Side-chain substitutions in a minibinder against a Synechocystis DnaJ domain-containing protein

The target is a DnaJ domain-containing protein from Synechocystis, possibly only one domain of it.

Target sequence: MIWEINNGQYHSVLGNHDQDVVDLIVIEEGKFLVSASRAGEIKIWNLAEKACWQSFQTKQTNLLGMSINPVSKIIATATNEEVKLWQWQTWQCLETLPGCFPLQFSPNGEVLVTSSHSGFLKVWQLHSVDQTLSDNQKFSFTLNWWEVLGVSPHDDPKIVKAAYYRLAKQYHPDQNYDGREYKNSPIAMQKINWAYEQFCRTNPKKQL

Starting binder sequence: MSKSKEEEEFEAVKKAVTEFVEEFLKKVKDPEMKKAARELLKKLKNAKDAQEAQKLLVKFIAQYASNEELLLFLKKKASQ

The predicted pose of the binder on its target:
């Protein structure tokens, strides 16, 4: 709100974002405003100084929302494909979760709830001492291999294989990509490989 | 693609979210959780698209994530 400038909304007390603002969160009892843009830019505004204190680019395209842990200040940023967790102020990427928008931290900061690709939601329990996540932090429906690949379980094997190769090419961690990449992958390459292996196990046909 | 397909998806999501909350409401004994679930159902009635319905559910679950009855309900649903 107060970070907008020009053309009659709010004036130049604050700066601009690189694209449309998708989320605004006030923290520290009104000391800071955190804003997120669709292009994945996060800004932290010091309201007493009326200035942008930090600007960070998550490199997530089509960012849809943000939640901030009210205790640890870990910042979660979500697309339709993935959720990333960022360390407050250092911007170290702590984790990439296979959840999606929408998302919300619990008030005590111990749980993050996200939407799921194949169910309603996932519940992530966060530990700050020895672990970031544990086995009991996931209250989600199990993804089926065809949901990971974006196909029907009864699709022609050629369609399934094409989907696998497309996803593997698009989200390979080592590939330098400057082509048609418009989506960030929320799904680790390991999960894509797991899904294709499940398909092959249920359809023991030749592979190319 | 037609508008009726998007409307069908919205109605399916809204129905699924509403039924989830209604099932929880029938099982929960805590008066505060009953009140919270009823308020959520009122908000869901006025939801205008699938994303709004999903946001309402995610916010509710996060708000009450420490509640034992809700956690047991979620674990039960996840095992189905």
């Amino acid at each position: 709100m107060i970070w907008e400038i020009n053309n009659g909304q709010y004036h130049s007390v604050l700066g601009n974002h690189d694209q449309d603002v998708v989320d605004l969160i006030v923290i520290e009892e009104g000391k800071f405003l955190v804003s997120a843009s669709r292009a994945g830019e996060i800004k932290i505004w010091n309201l007493a100084e009326k200035a942008c204190w930090q600007s960070f680019q998550t490199k997530q395209t089509n960012l849809l929302g943000m939640s901030i842990n009210p205790v640890s200040k870990i910042i979660a940023t979500a697309t339709n494909e993935e959720v990333k967790l960022w360390q407050w102020q250092t911007w170290q990427c702590l984790e990439t979760l296979p959840g999606c928008f929408p998302l919300q931290f619990s008030p005590n900061g111990e749980v993050l709830v996200t939407s799921s690709h194949s169910g309603f939601l996932k519940v992530w329990q966060l530990h700050s001492v020895d672990q970031t996540l544990s086995d009991n932090q996931k209250f989600s429906f199990t993804l089926n291999w065809w949901e990971v690949l974006g196909v029907s379980p009864h699709d022609d094997p050629k369609i399934v294989k094409a989907a696998y190769y497309r996803l593997a090419k698009q989200y390979h961690p080592d590939q330098n990509y400057d082509g048609r990449e418009y989506k960030n992958s929320p799904i680790a390459m390991q999960k894509i490989n797991w899904a294709y292996e499940q398909f092959c196990r249920t359809n023991p046909k030749k592979q190319l | 693609m037609s508008k009726s397909k998007e409307e069908e998806e919205f109605e399916a999501v809204k129905k699924a979210v509403t039924e989830f909350v209604e099932e929880f409401l029938k099982k929960v004994k805590d008066p505060e959780m009953k009140k919270a679930a009823r308020e959520l159902l009122k908000k869901l009635k006025n939801a205008k698209d699938a994303q709004e319905a999903q946001k309402l559910l995610v916010k509710f679950i996060a708000q009450y994530a420490s509640n034992e009855e809700l956690l047991l309900f979620l674990k039960k649903k996840a095992s189905q």

All structures and binding effects described here are computed, and none has been measured.

The first candidate makes the binder substitutions Lys55Ile and Lys75Glu, and the predicted verdict is improved binding. On helix 3, Ile55 rests against target loop residues Phe101 and Pro102, as the lysine did, and an uncharged, branched side chain plausibly suits these nonpolar rings better. Neither residue at position 75, on helix 4, makes a steady target contact. The two effects cannot be separated, and both substitutions carry forward as the running best.

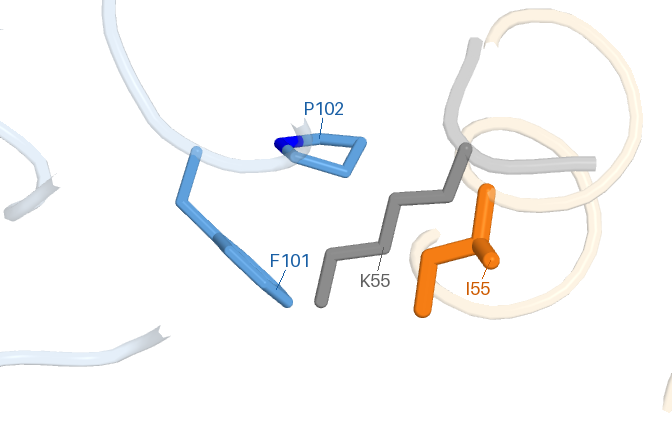
Lys55Ile beside target Phe101 and Pro102, with the old side chain gray, the new one orange and target residues blue. Only one of the repeated predictions is pictured each time, with dashes for its possible hydrogen bonds; the text goes by what most predictions agree on, which may be fewer bonds.

If Val58Ile, Ile61Leu and Ser79Gln are applied to the running best, binding is expected to fall sharply. On helix 3, Ile58 keeps valine's contacts with target Pro102, Leu103 and Val113 and adds Thr114 and Ser115, while Leu61 keeps target Val113 and adds Leu121. On helix 4, Gln79 grazes only target His154, where serine also grazed Pro153. The added contacts do not explain the loss, and the candidate is dropped.

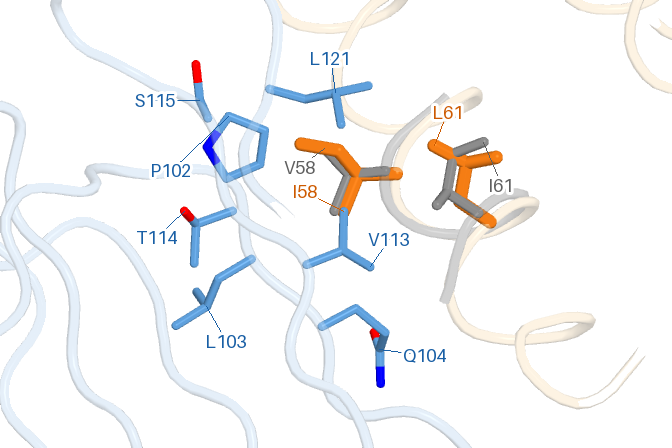
Val58Ile and Ile61Leu with target Pro102, Leu103, Val113, Thr114, Ser115 and Leu121.

Here Val17Phe and Ala65Glu lower predicted binding greatly. Phe17, on helix 1, meets target Phe120 just as valine did. In the loop after helix 3, Glu65 retains alanine's contact with target Val111, adds Ser106 and hydrogen-bonds to Asn108, but it also lies near target Glu110. Repulsion between the carboxylates may outweigh the new bond, although the bulkier Phe17 could also contribute.

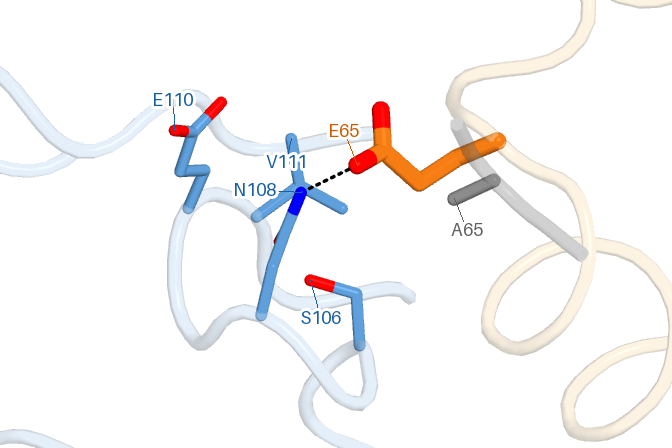
Ala65Glu with target Ser106, Asn108, Glu110 and Val111.

After Phe20His, Val58Ser and Gln63Val, the binder shows a large predicted loss in affinity relative to the running best. No reliable bound arrangement emerges, so only the old contacts can be read. Phe20, on helix 1, lay against target Phe120, Val58 covered target Pro102, Leu103 and Val113, and Gln63, on helix 3, only brushed target Pro107. Making two hydrophobic contact residues polar is a likely cause.

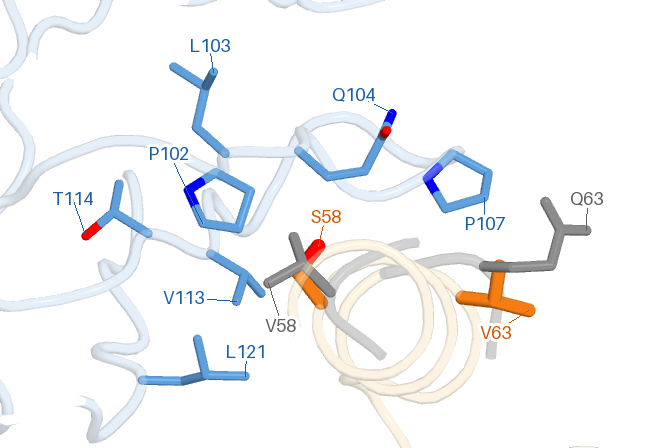
Val58Ser and Gln63Val with target Pro102, Leu103, Pro107 and Val113.

With Phe20Gln and Ala65Lys, modelled binding weakens severely. Gln20 gives up the aromatic contact with target Phe120, while Lys65 still meets target Val111. The binder shifts, so that its Leu57 also loses target Phe120 and its Val58 gains target Leu121. Removing the ring may loosen the hydrophobic cluster around target Phe120, though a long, charged residue at position 65 may share the blame.

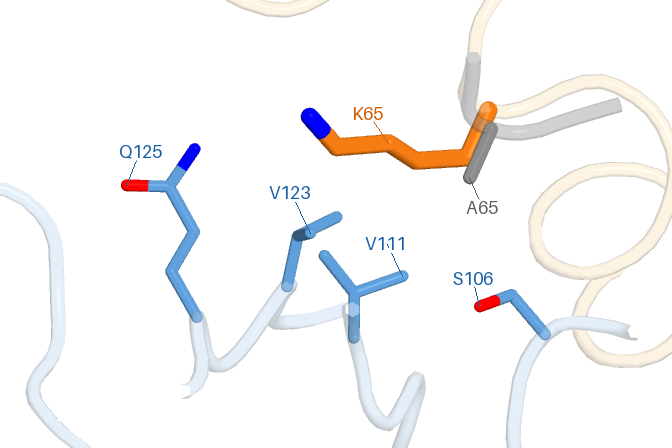
Ala65Lys with target Ser106, Val111, Val123 and Gln125.

The predicted verdict on Val58Ile, Ser66Asp and Ser79Asp is essentially unchanged binding. Ile58 adds target Thr114 to valine's contacts. Loop residue Asp66 skims target Asn108 as serine did, and Asp79 loses a marginal contact with target Pro153 and His154. An extra methyl group seems tolerable at position 58, so the earlier loss involving Val58Ile more likely reflects its companion substitutions or their combination. The running best stays in place.

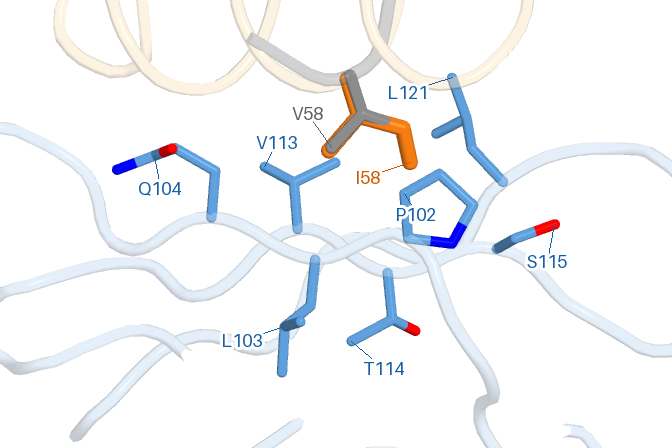
Val58Ile with target Pro102, Leu103, Val113 and Thr114.

If Phe20Tyr and Ile55Val are applied, binding is expected to stay about flat. Val55 preserves the contacts with target Phe101 and Pro102, suggesting that a smaller branched hydrocarbon suffices there. Tyr20 trades target Phe120 for a light touch on Leu121, and binder Lys59 gains target Gln104. Direct contact between position 20 and target Phe120 thus appears dispensable in this setting. Neither substitution is kept.

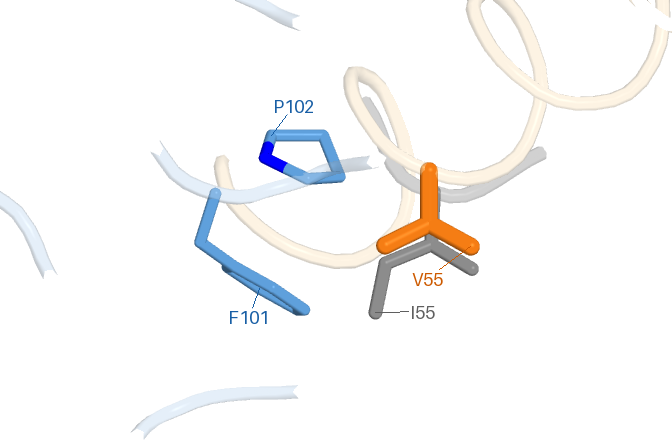
Ile55Val beside target Phe101 and Pro102.

Here Ser66His and Ser79Trp keep predicted binding roughly steady. His66 loses serine's faint contact with target Asn108, while Trp79 settles against target His154, which serine only grazed. Both positions seem peripheral, and even a large new ring brings no net benefit, so the running best is retained.

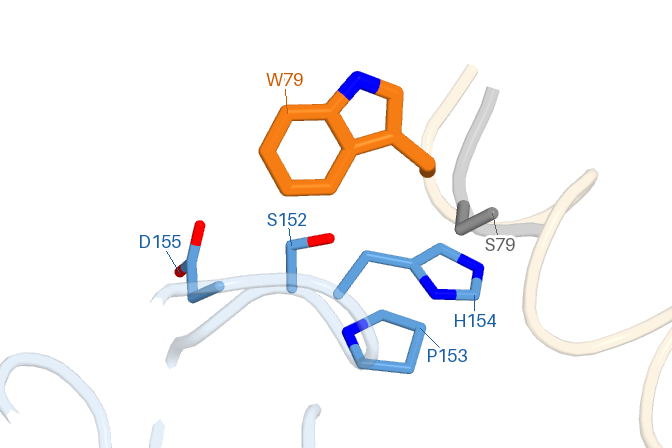
Ser79Trp with target Ser152, Pro153, His154 and Asp155.

After Phe20Tyr and Ile61Phe, the binder is predicted to lose affinity relative to the running best. Tyr20 holds the contact with target Phe120 this time, but Phe61 lies against target Leu121 instead of Val113. Since Phe20Tyr was tolerated earlier, Ile61Phe is the likelier cause. Isoleucine's shape may fit the target strand at Val113 better than either phenylalanine or leucine.

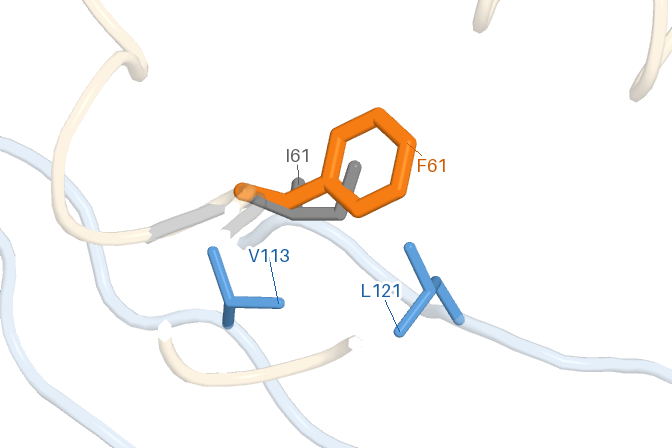
Ile61Phe with target Val113 and Leu121, the old binder laid onto the new pose.

With Ile55Leu, Ala62Ser and Ala65Gly, predicted binding weakens drastically. The complex has no dependable modelled structure. Previously, Ile55 met target Phe101 and Pro102, Ala62 on helix 3 met target Gln104 and Val113, and Ala65 met target Val111. Serine adds polarity to a close contact and glycine removes a contacting methyl group, so either could be harmful, but the altered branching at position 55 cannot be excluded.

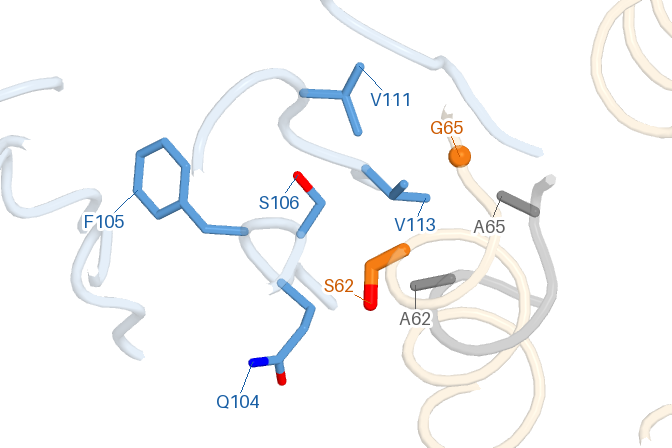
Ala62Ser and Ala65Gly with target Gln104, Val111 and Val113.

The predicted verdict on Glu8Gln, Val13Arg and Gln51Met is stronger binding. On helix 1, position 8 remains away from the target, while Arg13 reaches target Phe120, which valine did not. On helix 3, Met51 keeps glutamine's contact with target Phe101 and adds Pro102. Binder Gln54 gains a hydrogen bond to the backbone of target Phe120, and binder Lys76 and Ser79 gain contacts with target His154 and Pro153, respectively. Methionine's flexible, nonpolar chain and arginine's long, flat-ended one plausibly cover the target's rings better, though neither is tested alone. All three substitutions enter the running best.

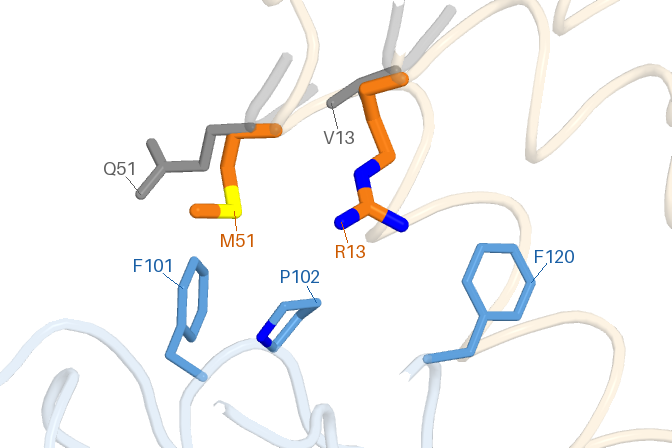
Gln51Met and Val13Arg with target Phe101, Pro102 and Phe120.

If Leu57Pro, Val58Gln and Glu75Lys are applied, binding is expected to drop steeply. No credible binding pose is found. In the running best, Leu57 contacts target Phe120 and Leu121, and Val58 covers target Pro102, Leu103 and Val113. Glu75 by now lies against target Trp146 and Pro153, with a backbone hydrogen bond to His154. Proline probably disrupts helix 3, glutamine puts a polar group on a nonpolar patch, and the charge reversal may disturb the helix 4 contact.

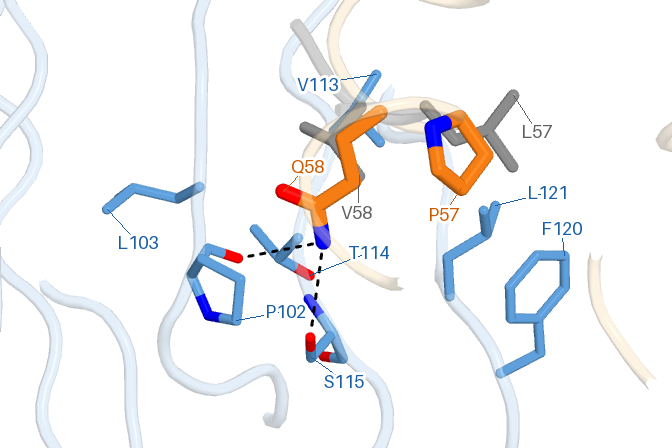
Val58Gln and Leu57Pro with target Pro102, Leu103, Val113, Phe120 and Leu121.

Here Gln54Ile, Val58Phe and Ser79Gln lower modelled binding by a wide margin. Ile54, on helix 3, still touches target Pro102 but cannot make glutamine's hydrogen bonds to target Ser115 and the Phe120 backbone. Phe58 loses target Leu103 while spreading to Thr114, Ser115, Leu121 and Phe141, and Gln79 leaves target Pro153 and His154. The binder moves, with its Arg13 and Val17 losing target Phe120, its Ala78 gaining that ring, and its Ile55 losing target Phe101. An oversized residue at position 58 and the missing hydrogen bonds could both drive this displacement.

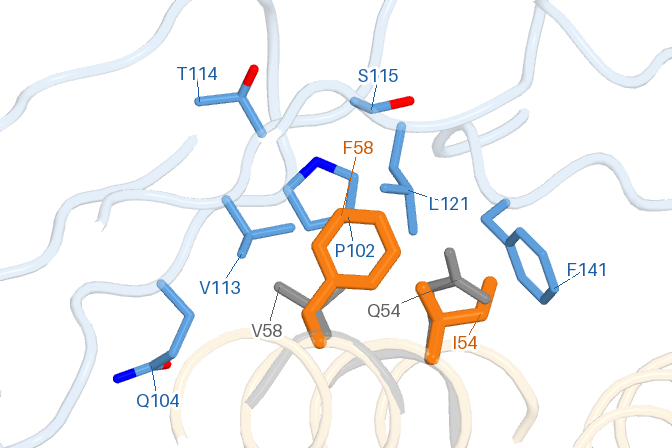
Val58Phe and Gln54Ile with target Pro102, Val113, Ser115, Leu121 and Phe141, the old binder laid onto the new pose.

After Ala62Glu, Lys76Ser and Ala78Thr, predicted affinity lies far below that of the running best. The binder's placement is too uncertain to assign new contacts. Glu62 puts a larger, charged group where alanine fitted against target Gln104 and Val113, a plausible source of strain. The helix 4 substitutions may also matter, since Lys76 rested on target His154 with a backbone hydrogen bond and Ala78 touched target Trp146.

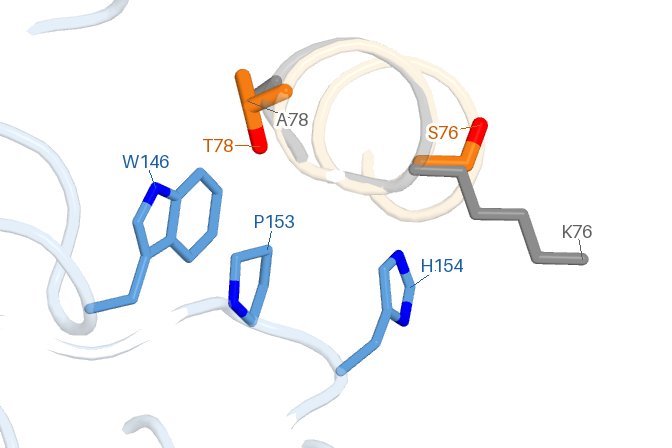
Ala78Thr and Lys76Ser with target Trp146, Pro153 and His154, the variant laid onto the earlier design's pose.

With Ala62Thr and Glu75Ala, computed binding weakens greatly. Thr62 adds target Phe105 to alanine's contacts, but Ala75 loses target Trp146, Pro153 and His154. Binder Val58 also loses target Pro102, and binder Ser79 loses target Pro153. Threonine may prop helix 3 away from the target, while the shorter residue at position 75 may release helix 4. These effects are not separated, and the running best stands.

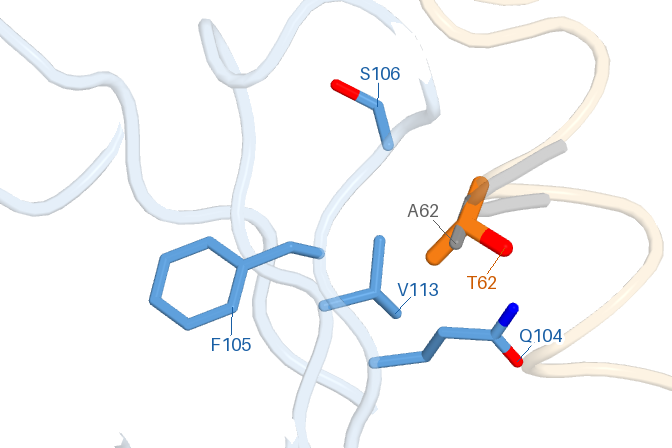
Ala62Thr with target Gln104, Phe105, Ser106 and Val113.

The predicted verdict on Glu19Ile and Ser79Ala is little change in binding. Position 19, on helix 1, has no steady target contact before or after, and Ala79 gives up target Pro153 and His154. Binder Arg13, Lys76 and Ala78 also lose their contacts with target Phe120, His154 and Trp146, respectively, which suggests that these outer contacts contribute little. Neither substitution is adopted.

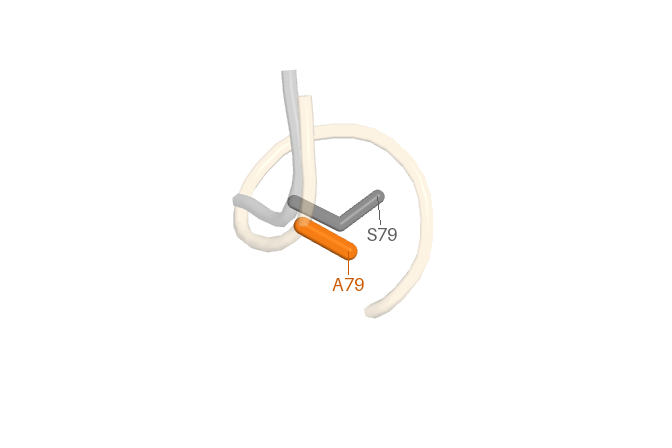
Ser79Ala, with the old binder laid onto the new pose and no target residue close enough to be drawn.

The best design overall combines Glu8Gln, Val13Arg, Gln51Met, Lys55Ile and Lys75Glu. It is predicted to bind better than the starting binder, and its interface is modelled with confidence.

Final binder sequence: MSKSKEEQEFEARKKAVTEFVEEFLKKVKDPEMKKAARELLKKLKNAKDAMEAQILLVKFIAQYASNEELLLFLEKKASQ

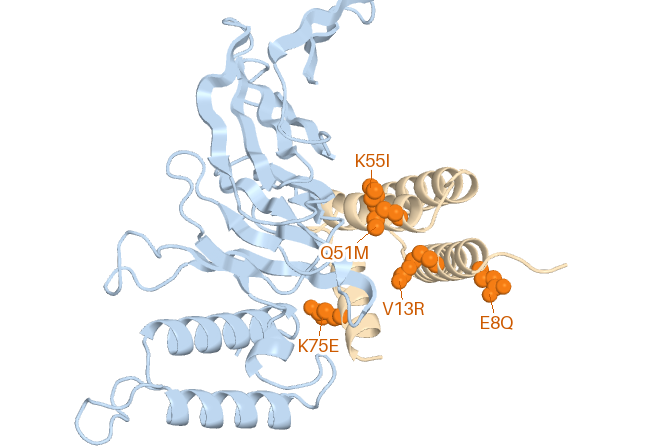
The whole final complex, with the target pale blue, the binder pale orange and the side chains that differ from the start as orange spheres.

The predictions favor a closely fitted, mostly nonpolar face on binder helix 3. Met51 and isoleucine or valine at position 55 cover target Phe101 and Pro102, and Gln54 supplies hydrogen bonds to target Ser115 and the Phe120 backbone. Valine or isoleucine at position 58, Ile61 and a small Ala62 fit around target Val113, with Ala65 against target Val111. Binder Leu57, Val17, Arg13 and a phenylalanine at position 20, where tyrosine is also tolerated, surround target Phe120. On helix 4, Glu75 is worth keeping near target Trp146 and the Pro153 loop, whereas binder positions 19, 66 and 79 appear more permissive, although both candidates with Gln79 fare poorly.

Because substitutions are tested in groups, the cautions remain inferences. The predictions disfavor polar or aromatic residues at binder position 58, replacement of Ile61 or the alanines at 62 and 65, histidine or glutamine at position 20, proline within helix 3, and negative charge close to target Glu110. They favor preserving the fit of helix 3 over adding bulk to reach more target residues.